# A helical minibinder on the strands of an SRPBCC family protein

The surface that this binder covers on its target, an SRPBCC family protein, is mostly a stretch of β-strands bordered by loops. Nonpolar side chains make up much of it, with polar and charged groups among and around them. The binder is a 63-residue miniprotein that meets this surface with two helices and the loop between them.

Target sequence: MTNEVIAESTAEATIHAPLASIDLTEWVFTLTDSEYQACSKNHIAAAATLTPEGKRMSINVEHVGNLMIQHYVEDVAERSRCRLVSLSDSIGPDIGSRVKIVVIWSFTAEAIDADTTRFINSVEVRTAPGYLEALEKRGVPFAKASEFAQQALTAHNAEETPLFAKDIEHKARAMQWR

Starting binder sequence: MKESEVEEIVKEIVEILQEAFEETGGISPKDYYKLLNSILEAVEEYLKEKGVDVDLRERLKRR

The predicted pose of the binder on its target:
Amino acid sequence: MTNEVIAESTAEATIHAPLASIDLTEWVFTLTDSEYQACSKNHIAAAATLTPEGKRMSINVEHVGNLMIQHYVEDVAERSRCRLVSLSDSIGPDIGSRVKIVVIWSFTAEAIDADTTRFINSVEVRTAPGYLEALEKRGVPFAKASEFAQQALTAHNAEETPLFAKDIEHKARAMQWR
Amino acid sequence: MKESEVEEIVKEIVEILQEAFEETGGISPKDYYKLLNSILEAVEEYLKEKGVDVDLRERLKRR
């Protein structure tokens, strides 16, 4: 069985800049390796590239419970709404613990007033082929794996969201995206 | 830690990045090695937490 939700989390932060000055899609695909690392102690490395078809991709290495190697490909690419989908590698501390999972990373920006914007950062983690079989082989109940992933995701989502918002705010106020 | 286990870890990480490369229009050599070294370092820290002190990045240089 595939395509089940393992964990999901949403966090919000305030950007002190007008909605019109913000471009979330350009933000995420121009976030540098050092800027990515500054937005969480668990952000290890980032690189931007393209798929062979020309869609934008952000490769992210981060620790969210397990070590995660994300290949975020643009799915929705608008100024105030961005959705990225990744078939990610999840590596636990045990040898041979590598498993694929699907990670959907979404963020939106909504005006609060003329000078202030609500930033909403959402992550949804779902099973991919082989995930449930890997749990079974290791004797790990899905509910336990889900609980572990949920706790890690919630903490990471809460940590990174205000730091992402601060980076967006800085760049918006510097007129990076007009 | 056994040499075969170290070799398996390095092989797995290289495979992860080769898969990423196949899904892209290309990754610069600089970005490729940065990602690889970052992943190896993170795995070294995992192993260190389990009491295993191994230098995967040095092992990679021998490949």
């Amino acid at each position: 069985m595939t395509n089940e939700v393992i964990a999901e989390s949403t966090a919000e932060a305030t950007i002190h800049a007008p909605l019109a000055s913000i471009d979330l899609t350009e933000w995420v695909f121009t976030l540098t390796d050092s800027e990515y690392q500054a937005c969480s102690k668990n952000h290890i490395a980032a690189a931007a590239t393209l798929t062979p078809e020309g869609k934008r991709m952000s490769i992210n290495v981060e620790h969210v419970g397990n070590l995660m190697i994300q290949h975020y490909v643009e799915d929705v690419a608008e100024r105030s709404r961005c959705r990225l989908v990744s078939l990610s590698d999840s590596i636990g501390p045990d040898i041979g613990s590598r498993v694929k999972i699907v990670v959907i990373w979404s963020f939106t920006a909504e005006a609060i007033d003329a000078d202030t914007t609500r930033f909403i950062n959402s992550v949804e983690v779902r099973t991919a082929p082989g995930y449930l079989e890997a749990l079974e082989k290791r004797g790990v109940p899905f509910a336990k794996a889900s609980e572990f992933a949920q706790q890690a995701l919630t903490a990471h989502n809460a940590e990174e969201t205000p730091l992402f918002a601060k980076d967006i705010e800085h760049k918006a106020r510097a007129m990076q995206w007009r | 830690m056994k040499e075969s286990e170290v070799e398996e870890i390095v092989k797995e990480i290289v495979e992860i990045l080769q898969e990423a490369f196949e899904e892209t229009g290309g990754i610069s050599p600089k970005d490729y090695y940065k990602l690889l070294n970052s992943i190896l370092e993170a795995v070294e820290e995992y192993l260190k937490e389990k009491g295993v002190d191994v230098d995967l990045r040095e092992r990679l240089k021998r490949r």

Every structure and every effect on binding described here comes from computation rather than measurement. Each mutant is made from, and compared with, the best design so far, called the reference, which at first is the starting binder. Substitutions are always in the binder.

## The contact faces of the two helices

The mutant I9L+E19D alters helix 1, where I9 rests against target I95 and E19 forms salt bridges with target R98 and K100, close to the like charge of target D89. Computed binding goes down. The mutant cannot be placed reliably on the target, so its contacts are unknown. Aspartate keeps the charge of glutamate but is one methylene shorter and may fall short of the basic pair, although the change of shape at position 9 could also matter.

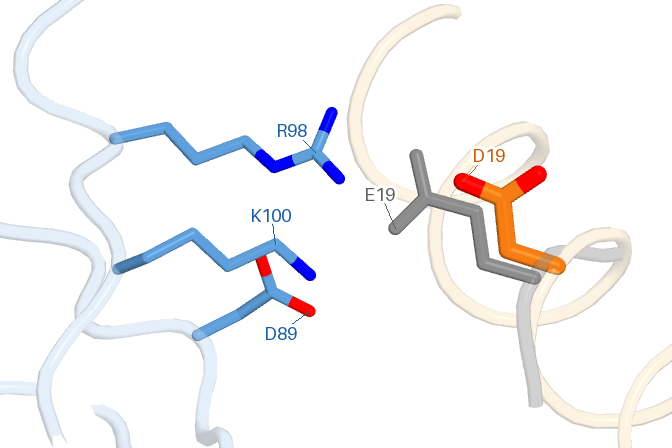
The E19D substitution is shown with target D89, R98 and K100, with the old side chain in gray, the new one in orange and the target residues in blue. Here and below, any dashes link polar atoms that lie close in one sampled model; only those that persist from model to model count as bonds in the text.

E12L+A42V changes both helices: E12 lies against target R98, and A42, in helix 2, against target L67. This mutant is expected to be a weaker binder, and its position on the target is uncertain. Leucine removes a negative charge beside an arginine, while valine puts a branched side chain where a methyl group sat. Either could be responsible.

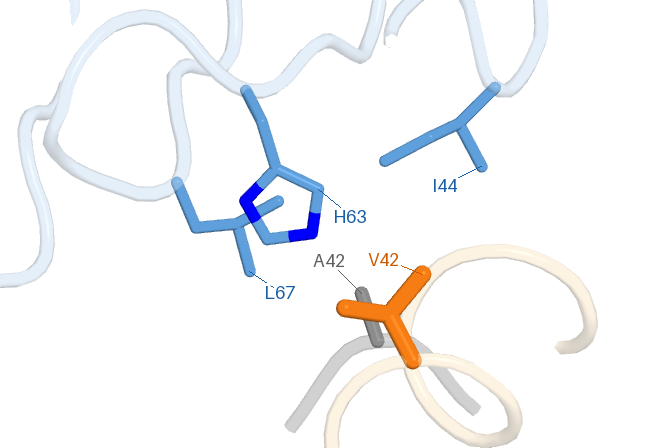
The A42V substitution is shown with target I44, H63 and L67.

In D31N+K34Y, both substitutions fall early in helix 2, where D31 touches target A47 and K34 forms a salt bridge with target D33. Computed binding drops, and no dependable model of the complex emerges. Tyrosine cannot replace the charge that lysine offers to the aspartate, which is a plausible cost, but its effect cannot be separated from that of neutralizing D31.

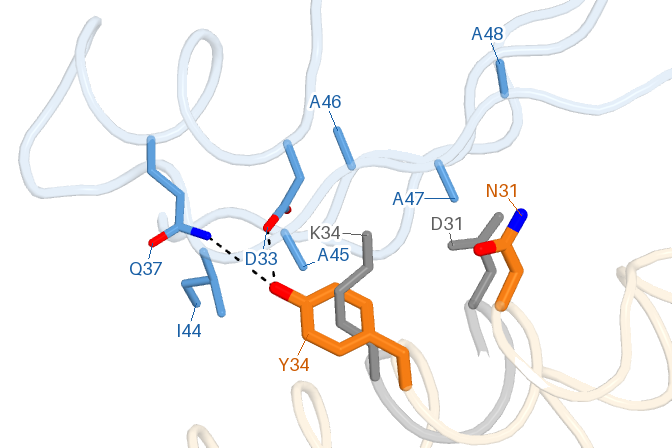
K34Y and D31N appear with target D33, Q37 and the stretch from I44 to A48.

I16A trims a helix 1 side chain that contacts target I69, D89, I91 and R98. Computed binding stays about the same, and the substitution is not kept. A16 retains only the contact with target D89, and binder I39 loses target I69. Elsewhere, binder E8 reaches target I95, binder I13 meets target L67, and binder E12 hydrogen-bonds to the backbone of target G96. These gains along the helix may offset the lost packing.

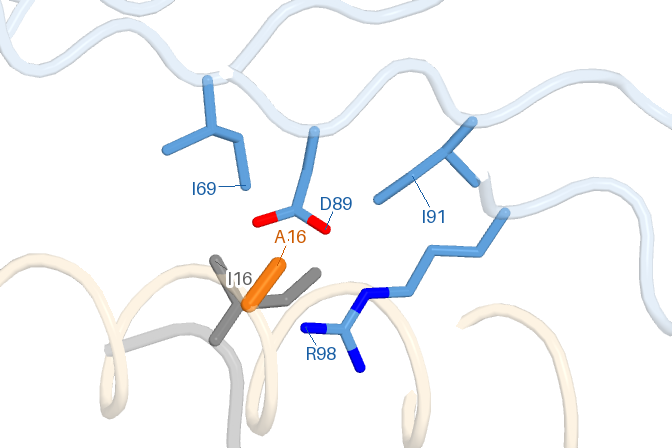
The I16A substitution is shown among target I69, D89, I91 and R98.

M1L+E19G pairs a change at the binder's first residue, which only grazes target I95, with removal of the side chain that bridges target R98 and K100. The result is predicted to be a weaker binder, with no trustworthy placement on the target. Glycine gives up the salt bridges and tends to destabilize helices, making E19G the likelier cause, though M1L is not tested alone.

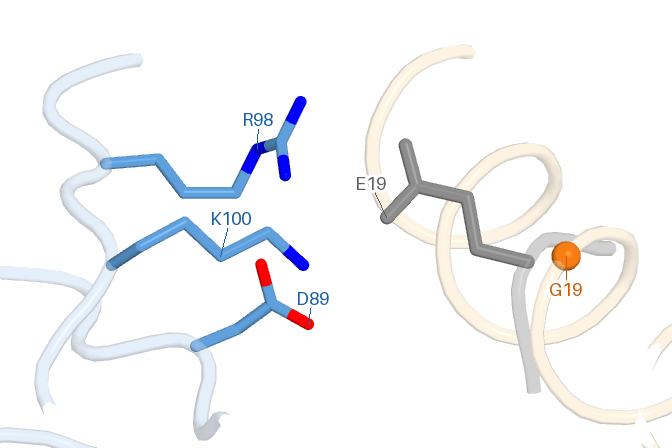
The E19G substitution appears beside target D89, R98 and K100.

## Helix 2 and its nonpolar neighbors

S38A removes a hydroxyl from the middle of helix 2, where the serine lightly brushes target I44 and A45. Computed binding goes up, and this mutant becomes the reference. A38 touches the same residues just as lightly, while binder V43 gains a contact with target I95. The local contacts explain little. Alanine favors a helix more than serine does and may also sit more comfortably beside nonpolar groups.

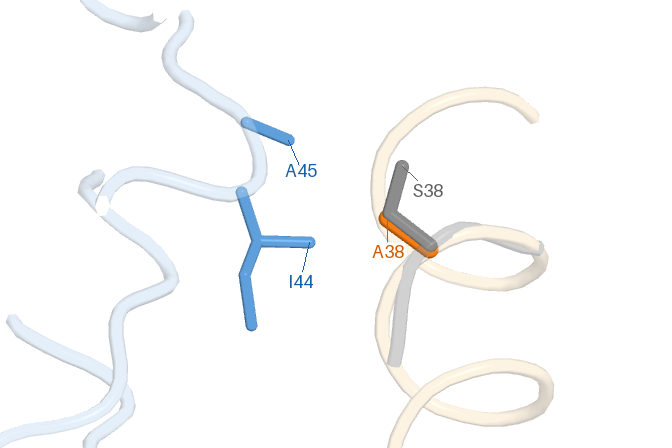
The S38A substitution is shown with target I44 and A45.

Farther along the helix, Y46F removes another hydroxyl. The tyrosine lies against target H63, L67, G92, P93 and I95 and hydrogen-bonds to the backbone of that leucine. Computed binding is essentially unchanged, so the reference keeps Y46. Phenylalanine loses the hydrogen bond and the contact with target G92 but preserves the rest. The bond apparently adds little, as often happens when water can satisfy the same groups.

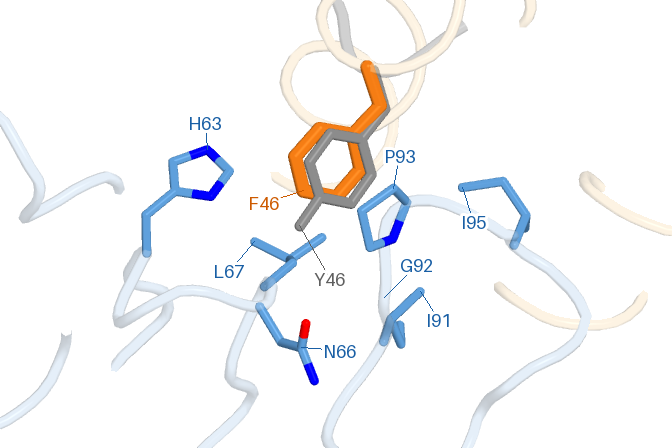
Y46F is shown with nearby target residues including H63, L67, G92, P93 and I95.

## Helix 1 along the target's loop and basic residues

I9S puts a small polar residue in place of the isoleucine that leans on target I95. The mutant is expected to bind more weakly. S9 makes no lasting contact with the target, which suggests that this position needs enough nonpolar bulk to reach the loop.

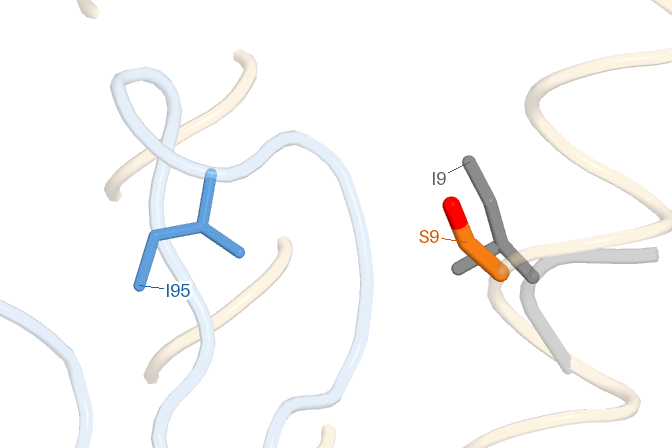
The I9S substitution is shown next to target I95.

E12D+I16A shortens two side chains a helical turn apart. In the reference, E12 forms a salt bridge with target R98, and I16 touches target I69, D89, I91 and R98. Computed binding rises, and both substitutions join S38A in the reference.

D12 still touches target R98, without the salt bridge, and A16 contacts target I69 and D89. Binder E5 and E8 gain contacts with target I95, and binder I13 with target L67. In helix 2, D31, K34 and I39 lose their contacts with target A47, the A46 backbone and I69, respectively. The binder may be settling in favor of helix 1. I16A alone is neutral in the starting binder and E12D is not tried alone, so the gain can be assigned only to the pair in this background.

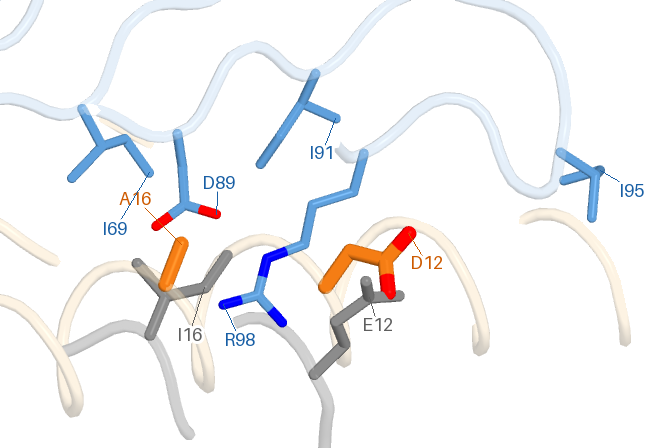
I16A and E12D are shown with target I69, D89, I91, I95 and R98.

E15I+L17I changes the residues on either side of A16. E15 forms a salt bridge with target R98, and L17 just reaches target I69. Computed binding goes down. I15 touches the arginine without pairing with its charge, and I17 has no persistent partner. The helix 2 contacts lost with E12D+I16A return, while binder I13, A16 and E23 part from target L67, I69 and H71, respectively. Both the missing salt bridge and a poorer seating of helix 1 may contribute, and neither substitution can be singled out.

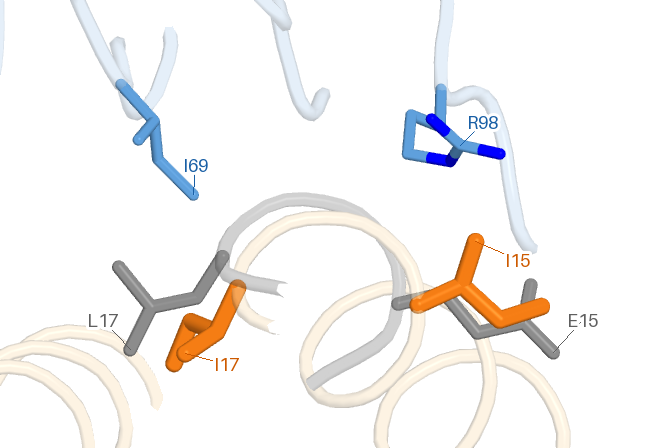
E15I and L17I appear with target I69 and R98.

E23R reverses a charge at the end of helix 1, where the glutamate rests on target H71. A weaker binder is predicted. R23 contacts target H71 and L87 and hydrogen-bonds to the histidine and to the leucine's backbone, but it also brings a positive charge close to target K100. Helix 2 again recovers its earlier contacts, while binder I13, A16 and F21 lose target L67, I69 and I59, respectively. Repulsion and lost packing probably outweigh the new hydrogen bonds.

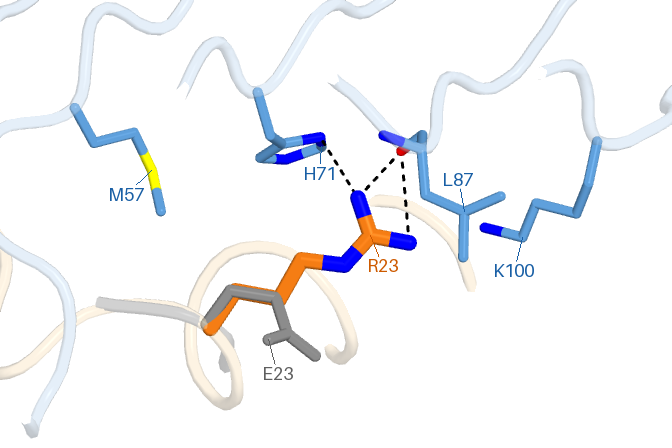
The E23R substitution is shown with target M57, H71, L87 and K100.

E19A, with no accompanying change, removes the carboxylate that pairs with target R98 and K100 near target D89. Computed binding falls sharply. A19 only skims target K100, and binder I13 loses target L67. Because alanine suits a helix well, the lost salt bridges are the likely cause, and they appear to be worth much more than any relief of repulsion from the aspartate. This reading also fits the mutants containing E19D and E19G.

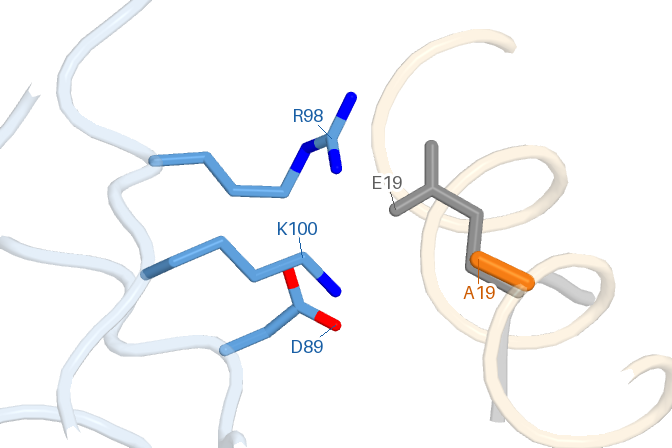
The E19A substitution is shown with target D89, R98 and K100.

E5K reverses a charge near the start of helix 1, where the glutamate touches target I95. The mutant is expected to be a much weaker binder. Its bound arrangement is unresolved, so contacts cannot explain the loss. One possibility is that lysine disturbs the helix itself, since negative charges are generally favored near a helix's amino end.

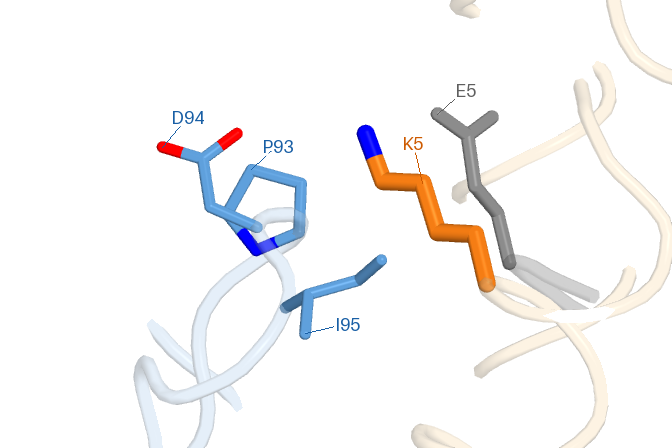
The E5K substitution appears beside target P93, D94 and I95.

## The connecting loop and the strand surface

G26I adds a branched side chain to the loop between the helices. G26 has no stable target contact in the reference, although its backbone hydrogen-bonds to target T49 in the starting complex. Computed binding goes down steeply, and the mutant finds no convincing position on the target. Glycine allows backbone angles that isoleucine resists, so the substitution may distort the turn or simply crowd it.

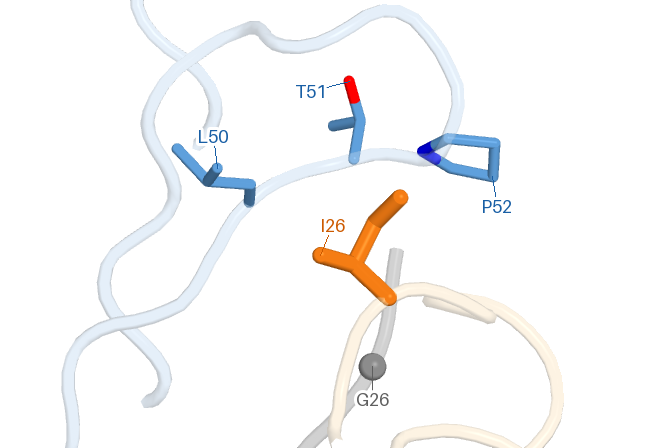
The G26I substitution is shown with target L50, T51 and P52.

I39T places a smaller, more polar side chain in helix 2, where the isoleucine contacts target V61. This mutant is expected to be a stronger binder and becomes the reference. T39 touches target L67 as well as V61, and binder D31 regains target A47. Threonine keeps the branching of isoleucine with less bulk, which may let helix 2 fit more closely against the strands.

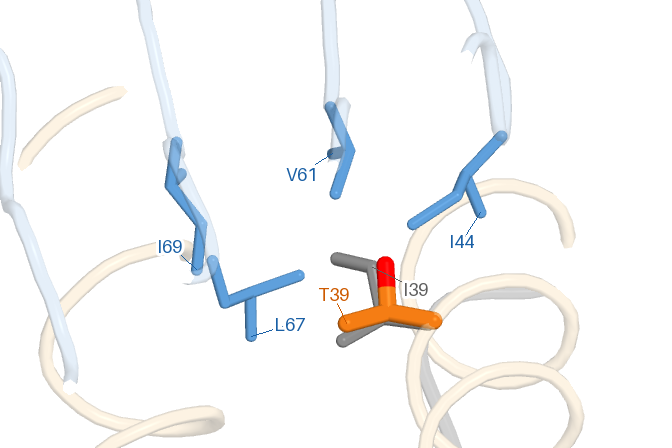
The I39T substitution is shown among target I44, V61, L67 and I69.

I27T+T39I restores that isoleucine and puts a threonine in the loop. In the reference, I27 makes glancing contact with target A47, T49 and I59, while T39 meets target V61 and L67. Computed binding drops by a large margin. T27 brushes only target T49, and I39 keeps only target V61. Binder G26 loses a backbone hydrogen bond to target T49 that is present in this reference, and binder D31 loses target A47. Undoing I39T probably explains part of the decline, and its size suggests an added cost from I27T, perhaps through poorer support of the loop.

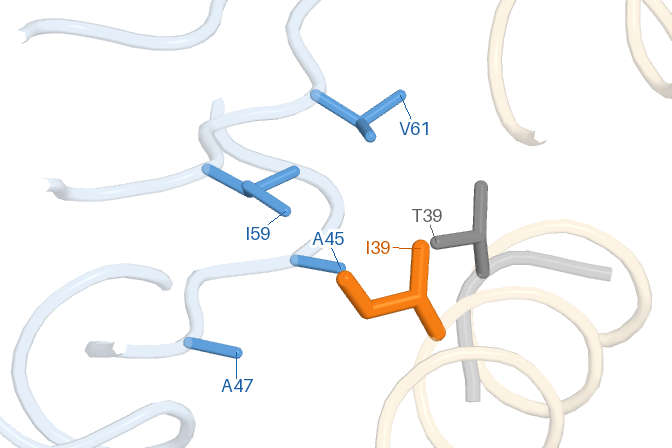
T39I is shown with target A45, A47, I59 and V61, with the previous binder superimposed on the mutant's pose.

## The contact with target R98

D12E lengthens the acidic helix 1 side chain that lies against target R98. Computed binding holds about level, and the reference keeps D12. E12 touches the same arginine, so either length seems acceptable in this background. That is a further reason not to credit the earlier gain from E12D+I16A to aspartate alone.

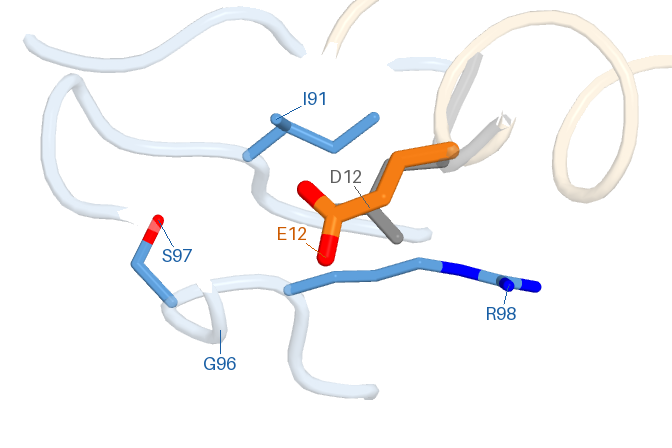
The D12E substitution is shown with target I91, G96, S97 and R98.

## The whole interface

The best design overall is E12D+I16A+S38A+I39T. It is expected to be a much stronger binder than the starting design, and its interface is modelled with confidence.

Final binder sequence: MKESEVEEIVKDIVEALQEAFEETGGISPKDYYKLLNATLEAVEEYLKEKGVDVDLRERLKRR

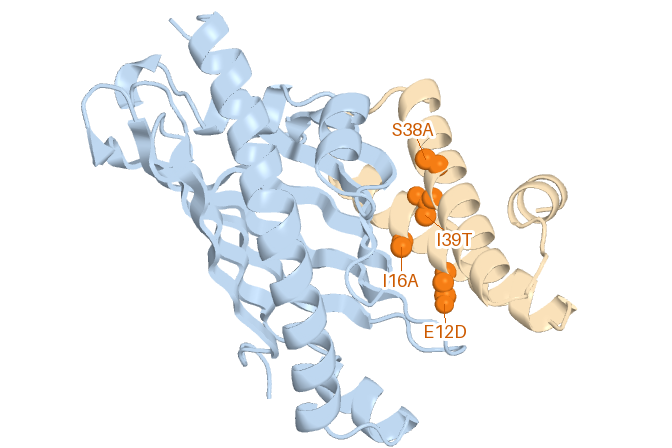
The final complex is shown with the target in pale blue, the binder in pale orange and the side chains that differ from the start as orange spheres.

The predictions favor a binder that offers acidic side chains to target R98 and K100. Glutamate at binder position 19, which pairs with both, has the clearest support. Binder E15 also bridges to the arginine, and position 12 accepts either acid. Positive charge is disfavored at binder position 23 and strongly so at position 5.

Across the nonpolar surface, the favored binder lays I13, L17, F21 and L35 over target L67, I69 and I59, and keeps isoleucine rather than serine at position 9. Among these larger groups the predictions prefer modest side chains: alanine at 38, threonine at 39 and, in combination with D12, alanine at 16. The hydroxyl of binder Y46 appears dispensable.

In the loop, the modelled backbone of binder G25 and G26 hydrogen-bonds to target L50 and T49. The predictions favor leaving this turn intact, with glycine rather than a bulky residue at position 26 and probably a nonpolar side chain at 27.